The target was an archaeal protein annotated as a transcription regulator AsnC/Lrp ligand binding domain-containing protein.

Target sequence: MPTAYVLINTEIGAEEEVLKQLRQMPPVKEAYLVYGVYDIVAKVEAESMDKLKETVSWNIRRLEKVRSTLTMLVMSPE

Starting minibinder sequence: GRVRLFIIEERTENYDPGAYDVEEHAVNVVDFEMTYSDDPREFRRNIRRLIRSFRRNGIPISRGFARAFLRLFYRSQGIEVDDDDQ

Predicted starting complex, target first:
């Protein structure tokens, strides 16, 4: 399955709120708090690369307290 | 193991919730390839390689961020590495 790791920067103090929102999304298989410039990392899986990109772009980017994202597409098909 | 990652940075300066153009809106693309194992020396080398790769593409990242991302990726592959932040 096409897989991406999305790094998410949130408003300070909103990390737990955004984490809960991410975990409610079916394509988001795992999500964890991280420290540093980014606050959350999410593993996203979808049926195709196009759907993967749409899910990340539309669902995650539109969350109210998400300031930026960095998407890491996995190119190793195994 | 071996993996190749494409990293796409996307900025949301204007907070436009209706905008959708990620496929054609990639501002920076980092093509990063690494081998990984439970060897702490290789893990530290991968931290440096990731930082260098990001910097080469105009995206400065901290060592702390690079370390945190790699630990997460390693864990997703079933590999535990020491949390030795030296």
């Amino acid at each position: 399955m096409p897989t991406a790791y999305v790094l998410i920067n949130t408003e300070i103090g909103a990390e737990e709120e955004v984490l809960k929102q991410l975990r409610q999304m079916p394509p988001v298989k795992e999500a964890y708090l991280v420290y540093g410039v980014y606050d959350i990392v999410a593993k996203v899986e979808a049926e195709s690369m196009d759907k993967l990109k749409e899910t990340v772009s539309w669902n995650i980017r539109r969350l109210e307290k998400v300031r930026s994202t960095l998407t890491m597409l996995v190119m190793s098909p195994e | 193991g071996r993996v190749r990652l494409f990293i796409i940075e996307e900025r949301t300066e204007n907070y436009d919730p209706g905008a959708y153009d990620v496929e054609e809106h990639a501002v920076n693309v980092v093509d990063f390839e690494m081998t990984y194992s439970d060897d702490p020396r290789e893990f530290r080398r991968n931290i440096r390689r990731l930082i260098r790769s990001f910097r080469r593409n105009g995206i400065p990242i901290s060592r702390g961020f690079a370390r945190a991302f790699l630990r997460l990726f390693y864990r997703s592959q079933g590999i535990e590495v020491d949390d030795d932040d030296q």

All the structures and binding effects described here were computed, and none was measured.

The first mutant, Phe6Arg + Val22Leu, was expected to be a stronger binder than the starting design. In a binder loop, Val22 had only grazed target Arg61, whereas the longer leucine lay against target Lys53, Val56 and Thr71. On the binder's first strand, Arg6 did what the phenylalanine had done, making a main-chain hydrogen bond with target Leu73 and resting on Met75. The contacts pointed to the leucine as the likelier contributor, though neither mutation was tried alone. This mutant became the working design.

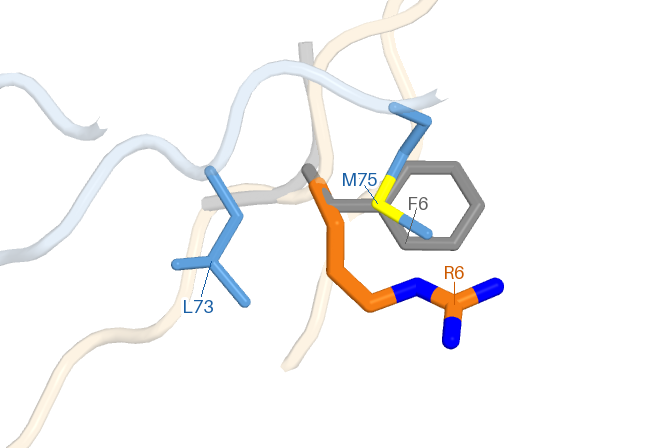
Phe6Arg beside target Leu73 and Met75, with the old side chain in gray, the new one in orange and target residues in blue. Dashes in these pictures mark polar contacts in a single prediction; some don't hold up in repeat predictions, and the text doesn't count them.

Arg4Val + Phe73Asp was predicted to be deleterious and was dropped. Binder position 4 kept its backbone bond to target Met75, but its packing shifted to target Pro77. In the binder's second helix, Asp73 still touched target Tyr5 and added a hydrogen bond to it, while binder Pro60 and Ser62 lost their contacts with target Val37 and Tyr35. A carboxylate may have been a poor substitute for an aromatic ring against the tyrosine, although either mutation could have been responsible.

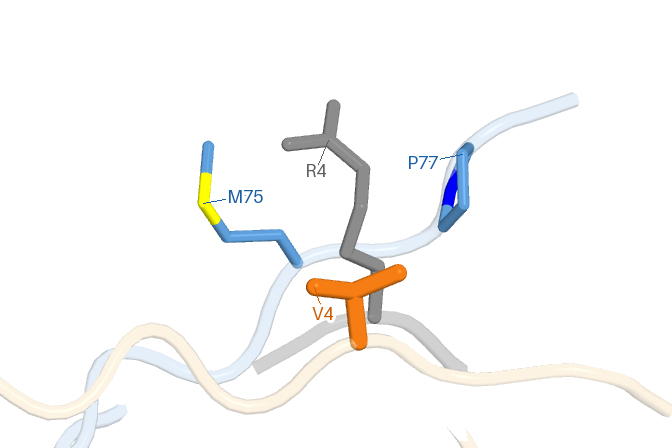
Arg4Val with target Met75 and Pro77.

Glu10His alone was predicted to be neutral. The glutamate, on the binder's first strand, had formed a salt bridge with target Arg61. Histidine gave that up but stayed against the arginine, and new backbone hydrogen bonds joined binder His10 to target Thr69 and binder Thr12 to target Arg67. Longer strand pairing may have roughly offset the lost charge pair. The working design kept its glutamate.

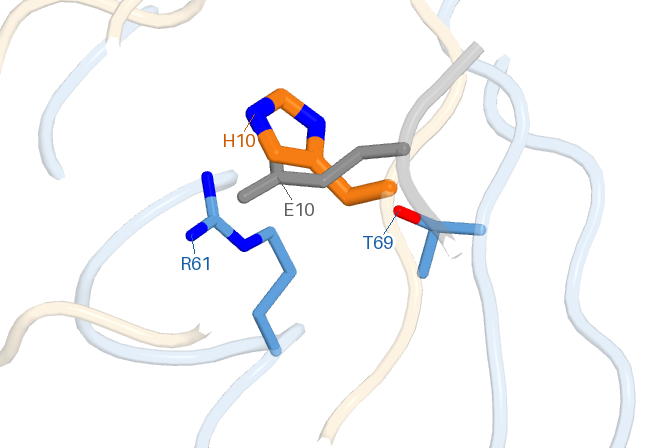
Glu10His with target Arg61 and Thr69.

With Leu5Phe + Glu10His, the modelled interaction got stronger, and both mutations were carried forward. Binder Leu5 had touched only Val74 of the target, but the larger ring also reached target Tyr5 and Met72. His10 again extended the strand pairing, this time also hydrogen bonding to target Arg61. Since the histidine alone had been neutral, the gain probably came from phenylalanine covering more of this hydrophobic surface, either by itself or in concert with His10.

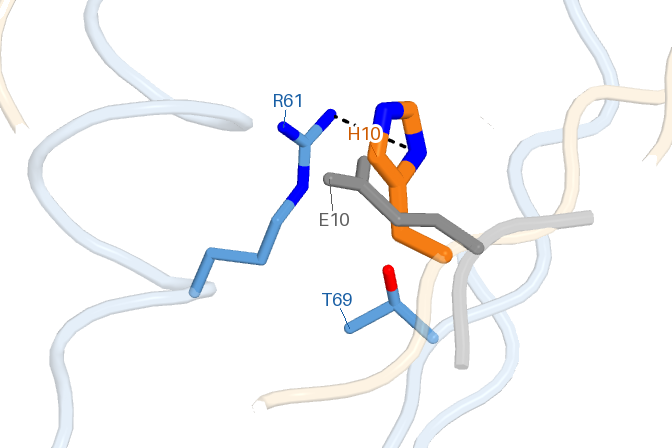
Glu10His, as modelled in the double mutant, with target Arg61 and Thr69.

The predicted effect of Val3Leu + Phe69Tyr was negative, so the working design stood. Near the start of the binder strand, Leu3 settled against target Val74, which valine had scarcely reached. In the second helix, Tyr69 kept the phenylalanine's contacts with target Tyr5 and Met72 and added target Leu7. These extra contacts did not explain the decline. One possibility was the cost of placing a hydroxyl among largely nonpolar side chains.

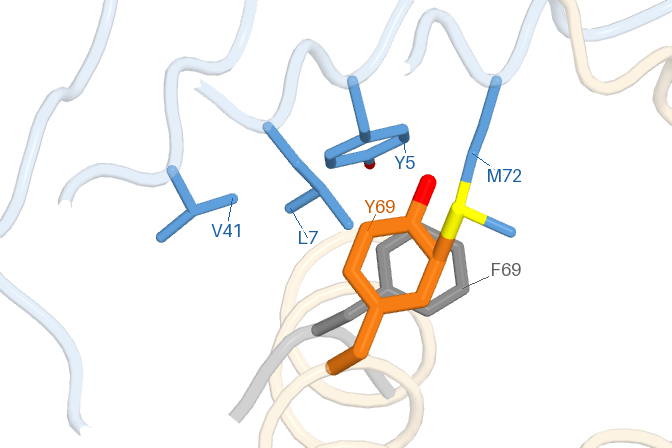
Phe69Tyr among target Tyr5, Leu7, Val41 and Met72.

Ile8Asn + Thr12Glu was expected to hurt and was not kept. Thr12, in the loop just past the binder strand, had both hydrogen bonded to the backbone of target Arg67 and packed against that residue, whereas glutamate made only glancing contact. Asn8 preserved the main-chain bond to target Thr71, but asparagine generally favors a strand less than isoleucine does. Both mutations removed a beta-branched residue, and either might have loosened the pairing with the target.

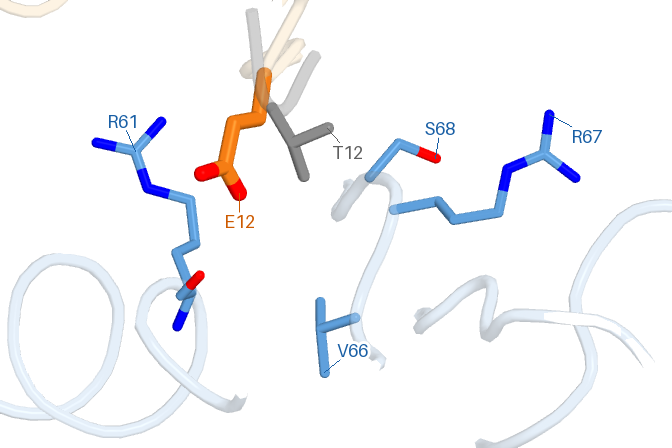
Thr12Glu near target Arg61, Val66, Arg67 and Ser68.

The Phe5Arg + Leu72Met mutant was expected to be a far weaker binder and was discarded. It could not be placed reliably on the target, so there were no new contacts to interpret. In the working design, binder Phe5 had covered target Tyr5, Met72 and Val74, and binder Leu72 had rested on target Tyr5 and Val41. Putting a charge into the first of those patches seemed the more disruptive change, but a contribution from the methionine could not be excluded.

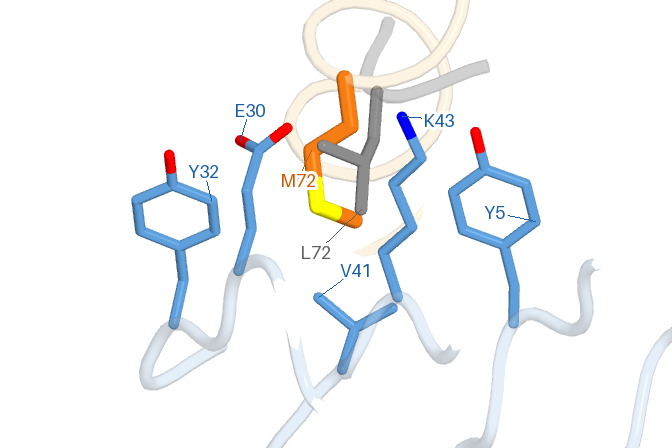
Leu72Met with target Tyr5, Glu30, Tyr32, Val41 and Lys43.

Gly64Ala left the modelled interaction essentially unchanged. The glycine, in the binder's second helix, had no consistent contact with the target, and the added methyl group only brushed target Tyr35. Alanine usually suits a helix better than glycine, but that brought no evident advantage at this peripheral position, and the glycine stayed.

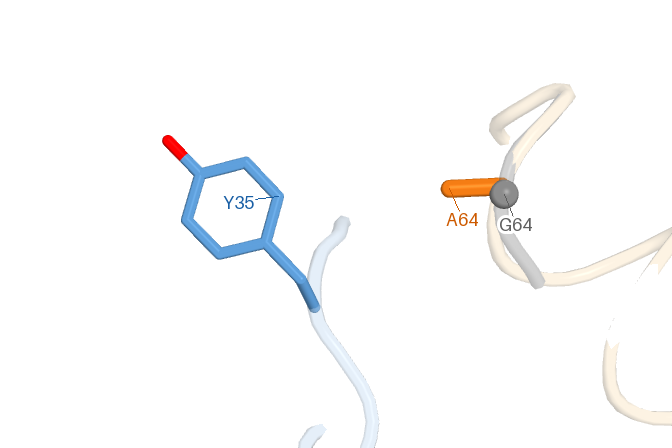
Gly64Ala next to target Tyr35.

Arg4Pro + His10Asp weakened the modelled interaction and was set aside. Binder Pro4 retained a backbone bond and packing with target Met75. Asp10 restored a salt bridge to target Arg61 and added a hydrogen bond to target Thr69, but binder Thr12 and Pro60 no longer packed against target Arg67 and Val37, respectively. Proline and aspartate are both poor strand formers, which may have outweighed the attractive polar contacts.

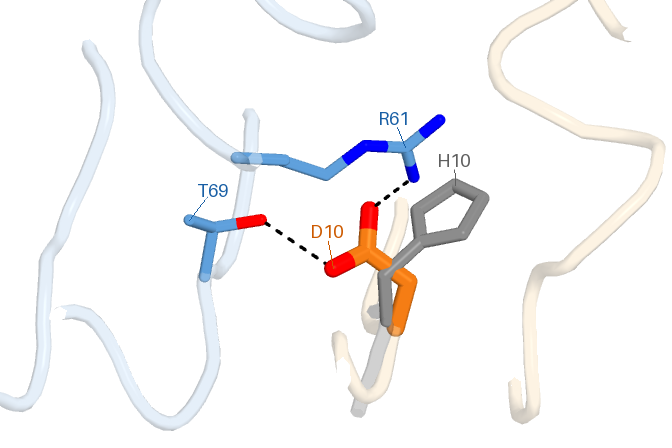
His10Asp with target Arg61 and Thr69.

Phe54Leu was predicted to be strongly beneficial and entered the working design. From the binder's first helix, the phenylalanine had pressed on target Leu70 and Met72, which the leucine hardly touched. Contacts appeared elsewhere instead, between binder Ile61 and target Leu7, and between binder Phe65 and target Asp39 and Ile40. The large gain belonged to this one mutation, although its own contacts had diminished. Perhaps the compact leucine let the neighboring loop and second helix seat more comfortably.

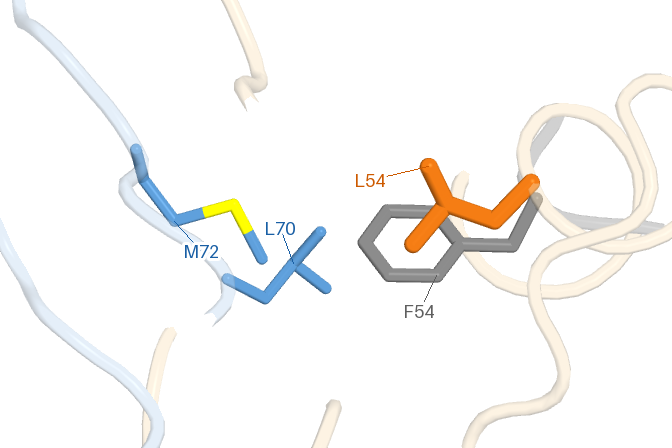
Phe54Leu facing target Leu70 and Met72.

For Leu22Val + Leu54Met the predicted effect was negative, and both leucines were retained. Valine at binder position 22 still reached target Lys53 but lost Val56 and Leu73. The surrounding loop suffered too, as binder Ala19 lost its hydrogen bond to target Trp58, and binder Tyr20 lost a bond to the backbone of target Asp50 and its packing on Lys53. Met54, meanwhile, made firmer contact with target Leu70. The loop changes agreed with the earlier suggestion that position 22 benefited from leucine's reach, though the methionine may have shared the blame.

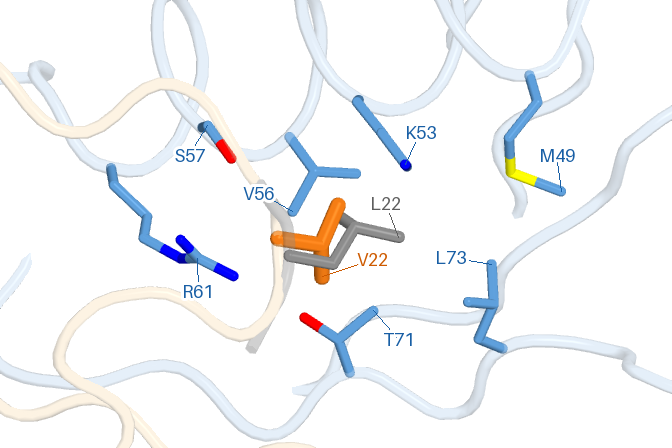
Leu22Val with nearby target residues, including Lys53, Val56, Arg61 and Leu73.

Phe65Ala was expected to help and was adopted. This ring on the binder's second helix had touched target Leu7, Val34, Tyr38, Asp39, Ile40 and Val41, and of these alanine kept only Leu7. In exchange, binder Ser62 hydrogen bonded to the backbone of target Tyr35, and binder Phe5 regained contact with target Tyr5. A reasonable inference was that the ring's many contacts had reflected crowding, and that removing it let the binder fit more closely around the target loop.

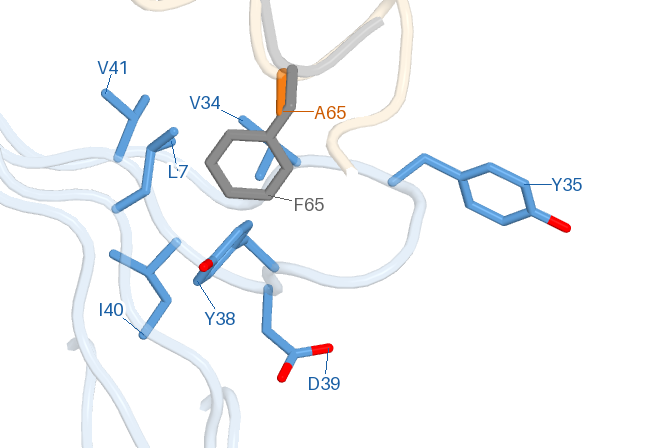
Phe65Ala with target Leu7, Val34, Tyr35 and Tyr38 through Val41.

Phe69Met + Phe73Met was expected to give a weaker binder, so both rings remained in the second helix. Each methionine still met target Tyr5, and Met69 kept target Met72 while adding Leu7 and Val41. Apart from a lost hydrogen bond between binder Ala19 and target Trp58, the contacts offered little explanation. Rigid aromatic rings may have suited the tyrosine better than flexible chains, which give up more freedom on binding.

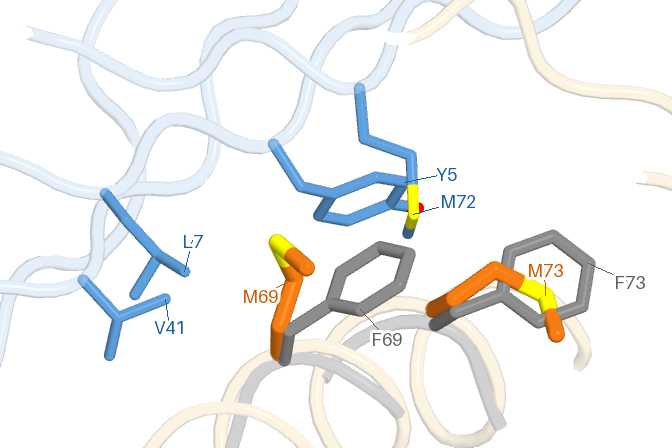
Phe69Met + Phe73Met with target Tyr5, Leu7, Val41 and Met72.

The modelled interaction got weaker with Ile8Leu + Glu9Leu, and neither mutation was kept. Locally little changed, since binder position 8 held its backbone bond to target Thr71 and position 9 still lay against target Leu70. Farther off, binder Ala19 and Leu22 lost their hydrogen bonds to target Trp58 and Arg61. The altered strand may have disturbed that loop, but the direct contacts did not show how.

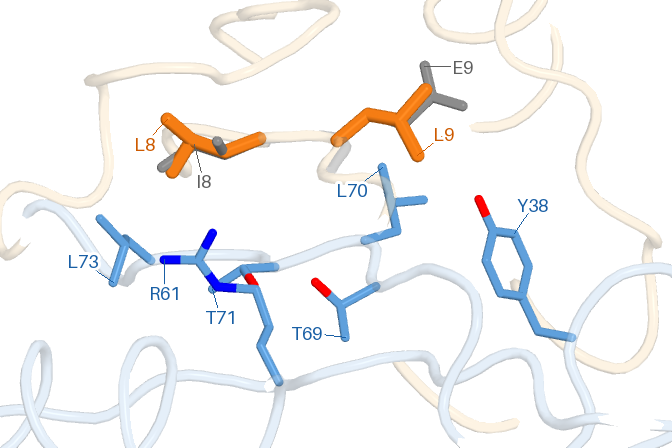
Ile8Leu + Glu9Leu with target residues including Arg61, Thr69, Leu70 and Thr71.

Ile7Leu + Ala65Trp was predicted to be severely deleterious and was rejected. On the binder strand, Leu7 kept target Met72 but lost target Leu70, as did binder Glu9. Trp65 lay against target Val34 and Val37 instead of target Leu7, and the bond from binder Ser62 to target Tyr35 disappeared. This fitted the idea that bulk at position 65 crowded the target loop, although the lost strand packing could also have mattered.

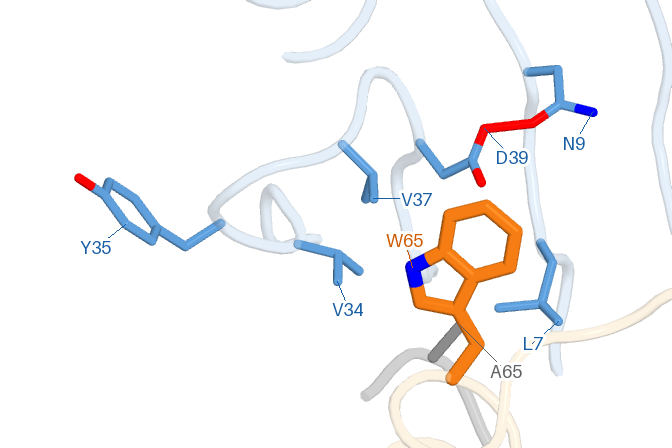
Ala65Trp with target residues including Leu7, Val34, Tyr35 and Val37.

Arg2Lys was predicted to be neutral and was not adopted. At the tip of the binder strand, the arginine had only skimmed target Glu78, and lysine made no persistent contact. A hydrogen bond appeared between binder Tyr15 and target Arg62 without apparent benefit. Little change was unsurprising for a swap that preserved charge at the edge of the interface.

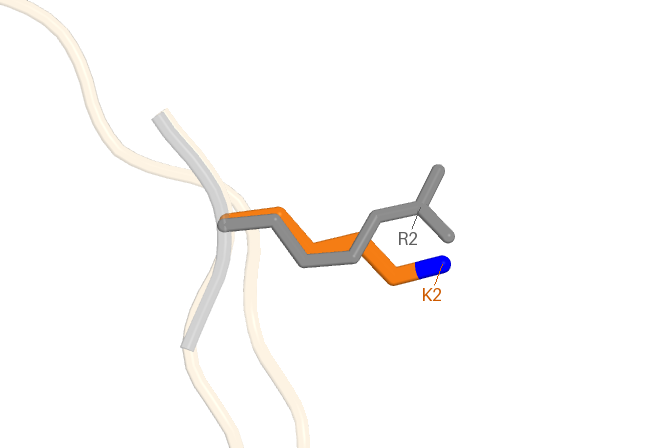
Arg2Lys, with no target residue near enough to be shown.

The best design overall carried Leu5Phe + Phe6Arg + Glu10His + Val22Leu + Phe54Leu + Phe65Ala. It was expected to be a much stronger binder than the starting design, and its interface was modelled with confidence.

Final sequence: GRVRFRIIEHRTENYDPGAYDLEEHAVNVVDFEMTYSDDPREFRRNIRRLIRSLRRNGIPISRGAARAFLRLFYRSQGIEVDDDDQ

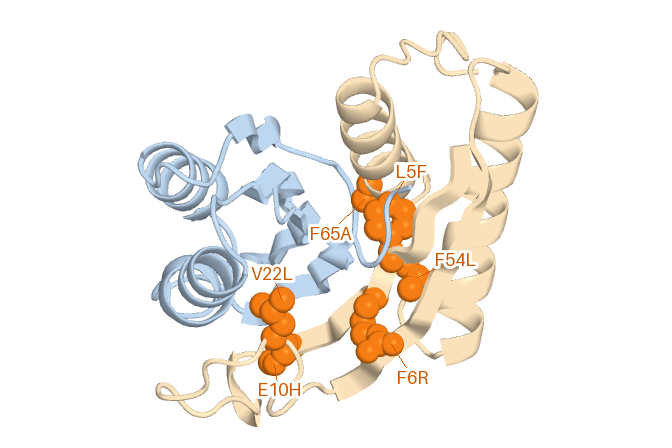
The whole final complex, with the target in pale blue, the binder in pale orange and the side chains that differ from the start as orange spheres.

Taken together, the predictions favored a binder that paired its backbone with the target's, through binder positions 4, 6, 8, 10 and 12 running against target Met75, Leu73, Thr71, Thr69 and Arg67. Along this stretch they favored an aromatic Phe5 over target Tyr5, Met72 and Val74, beta-branched residues at 7, 8 and 12, and, in company with Phe5, a histidine at 10. A salt bridge from position 10 to target Arg61 appeared dispensable.

Beyond the strand, the preferred binder had a loop with Leu22 reaching target Lys53, Val56 and Leu73, and with Tyr20, which was never varied, lying along the target helix. Its second helix set hydrophobic Phe69, Leu72 and Phe73 around target Tyr5. The clearest preferences, each isolated by a single mutation, were for less bulk: leucine at binder position 54 and alanine at 65. The predictions argued against large rings at those two sites and, more tentatively because the mutations came in pairs, against charge at binder positions 5 or 73, tyrosine or methionine in place of the second helix's phenylalanines beside target Tyr5, and poor strand formers in the pairing segment.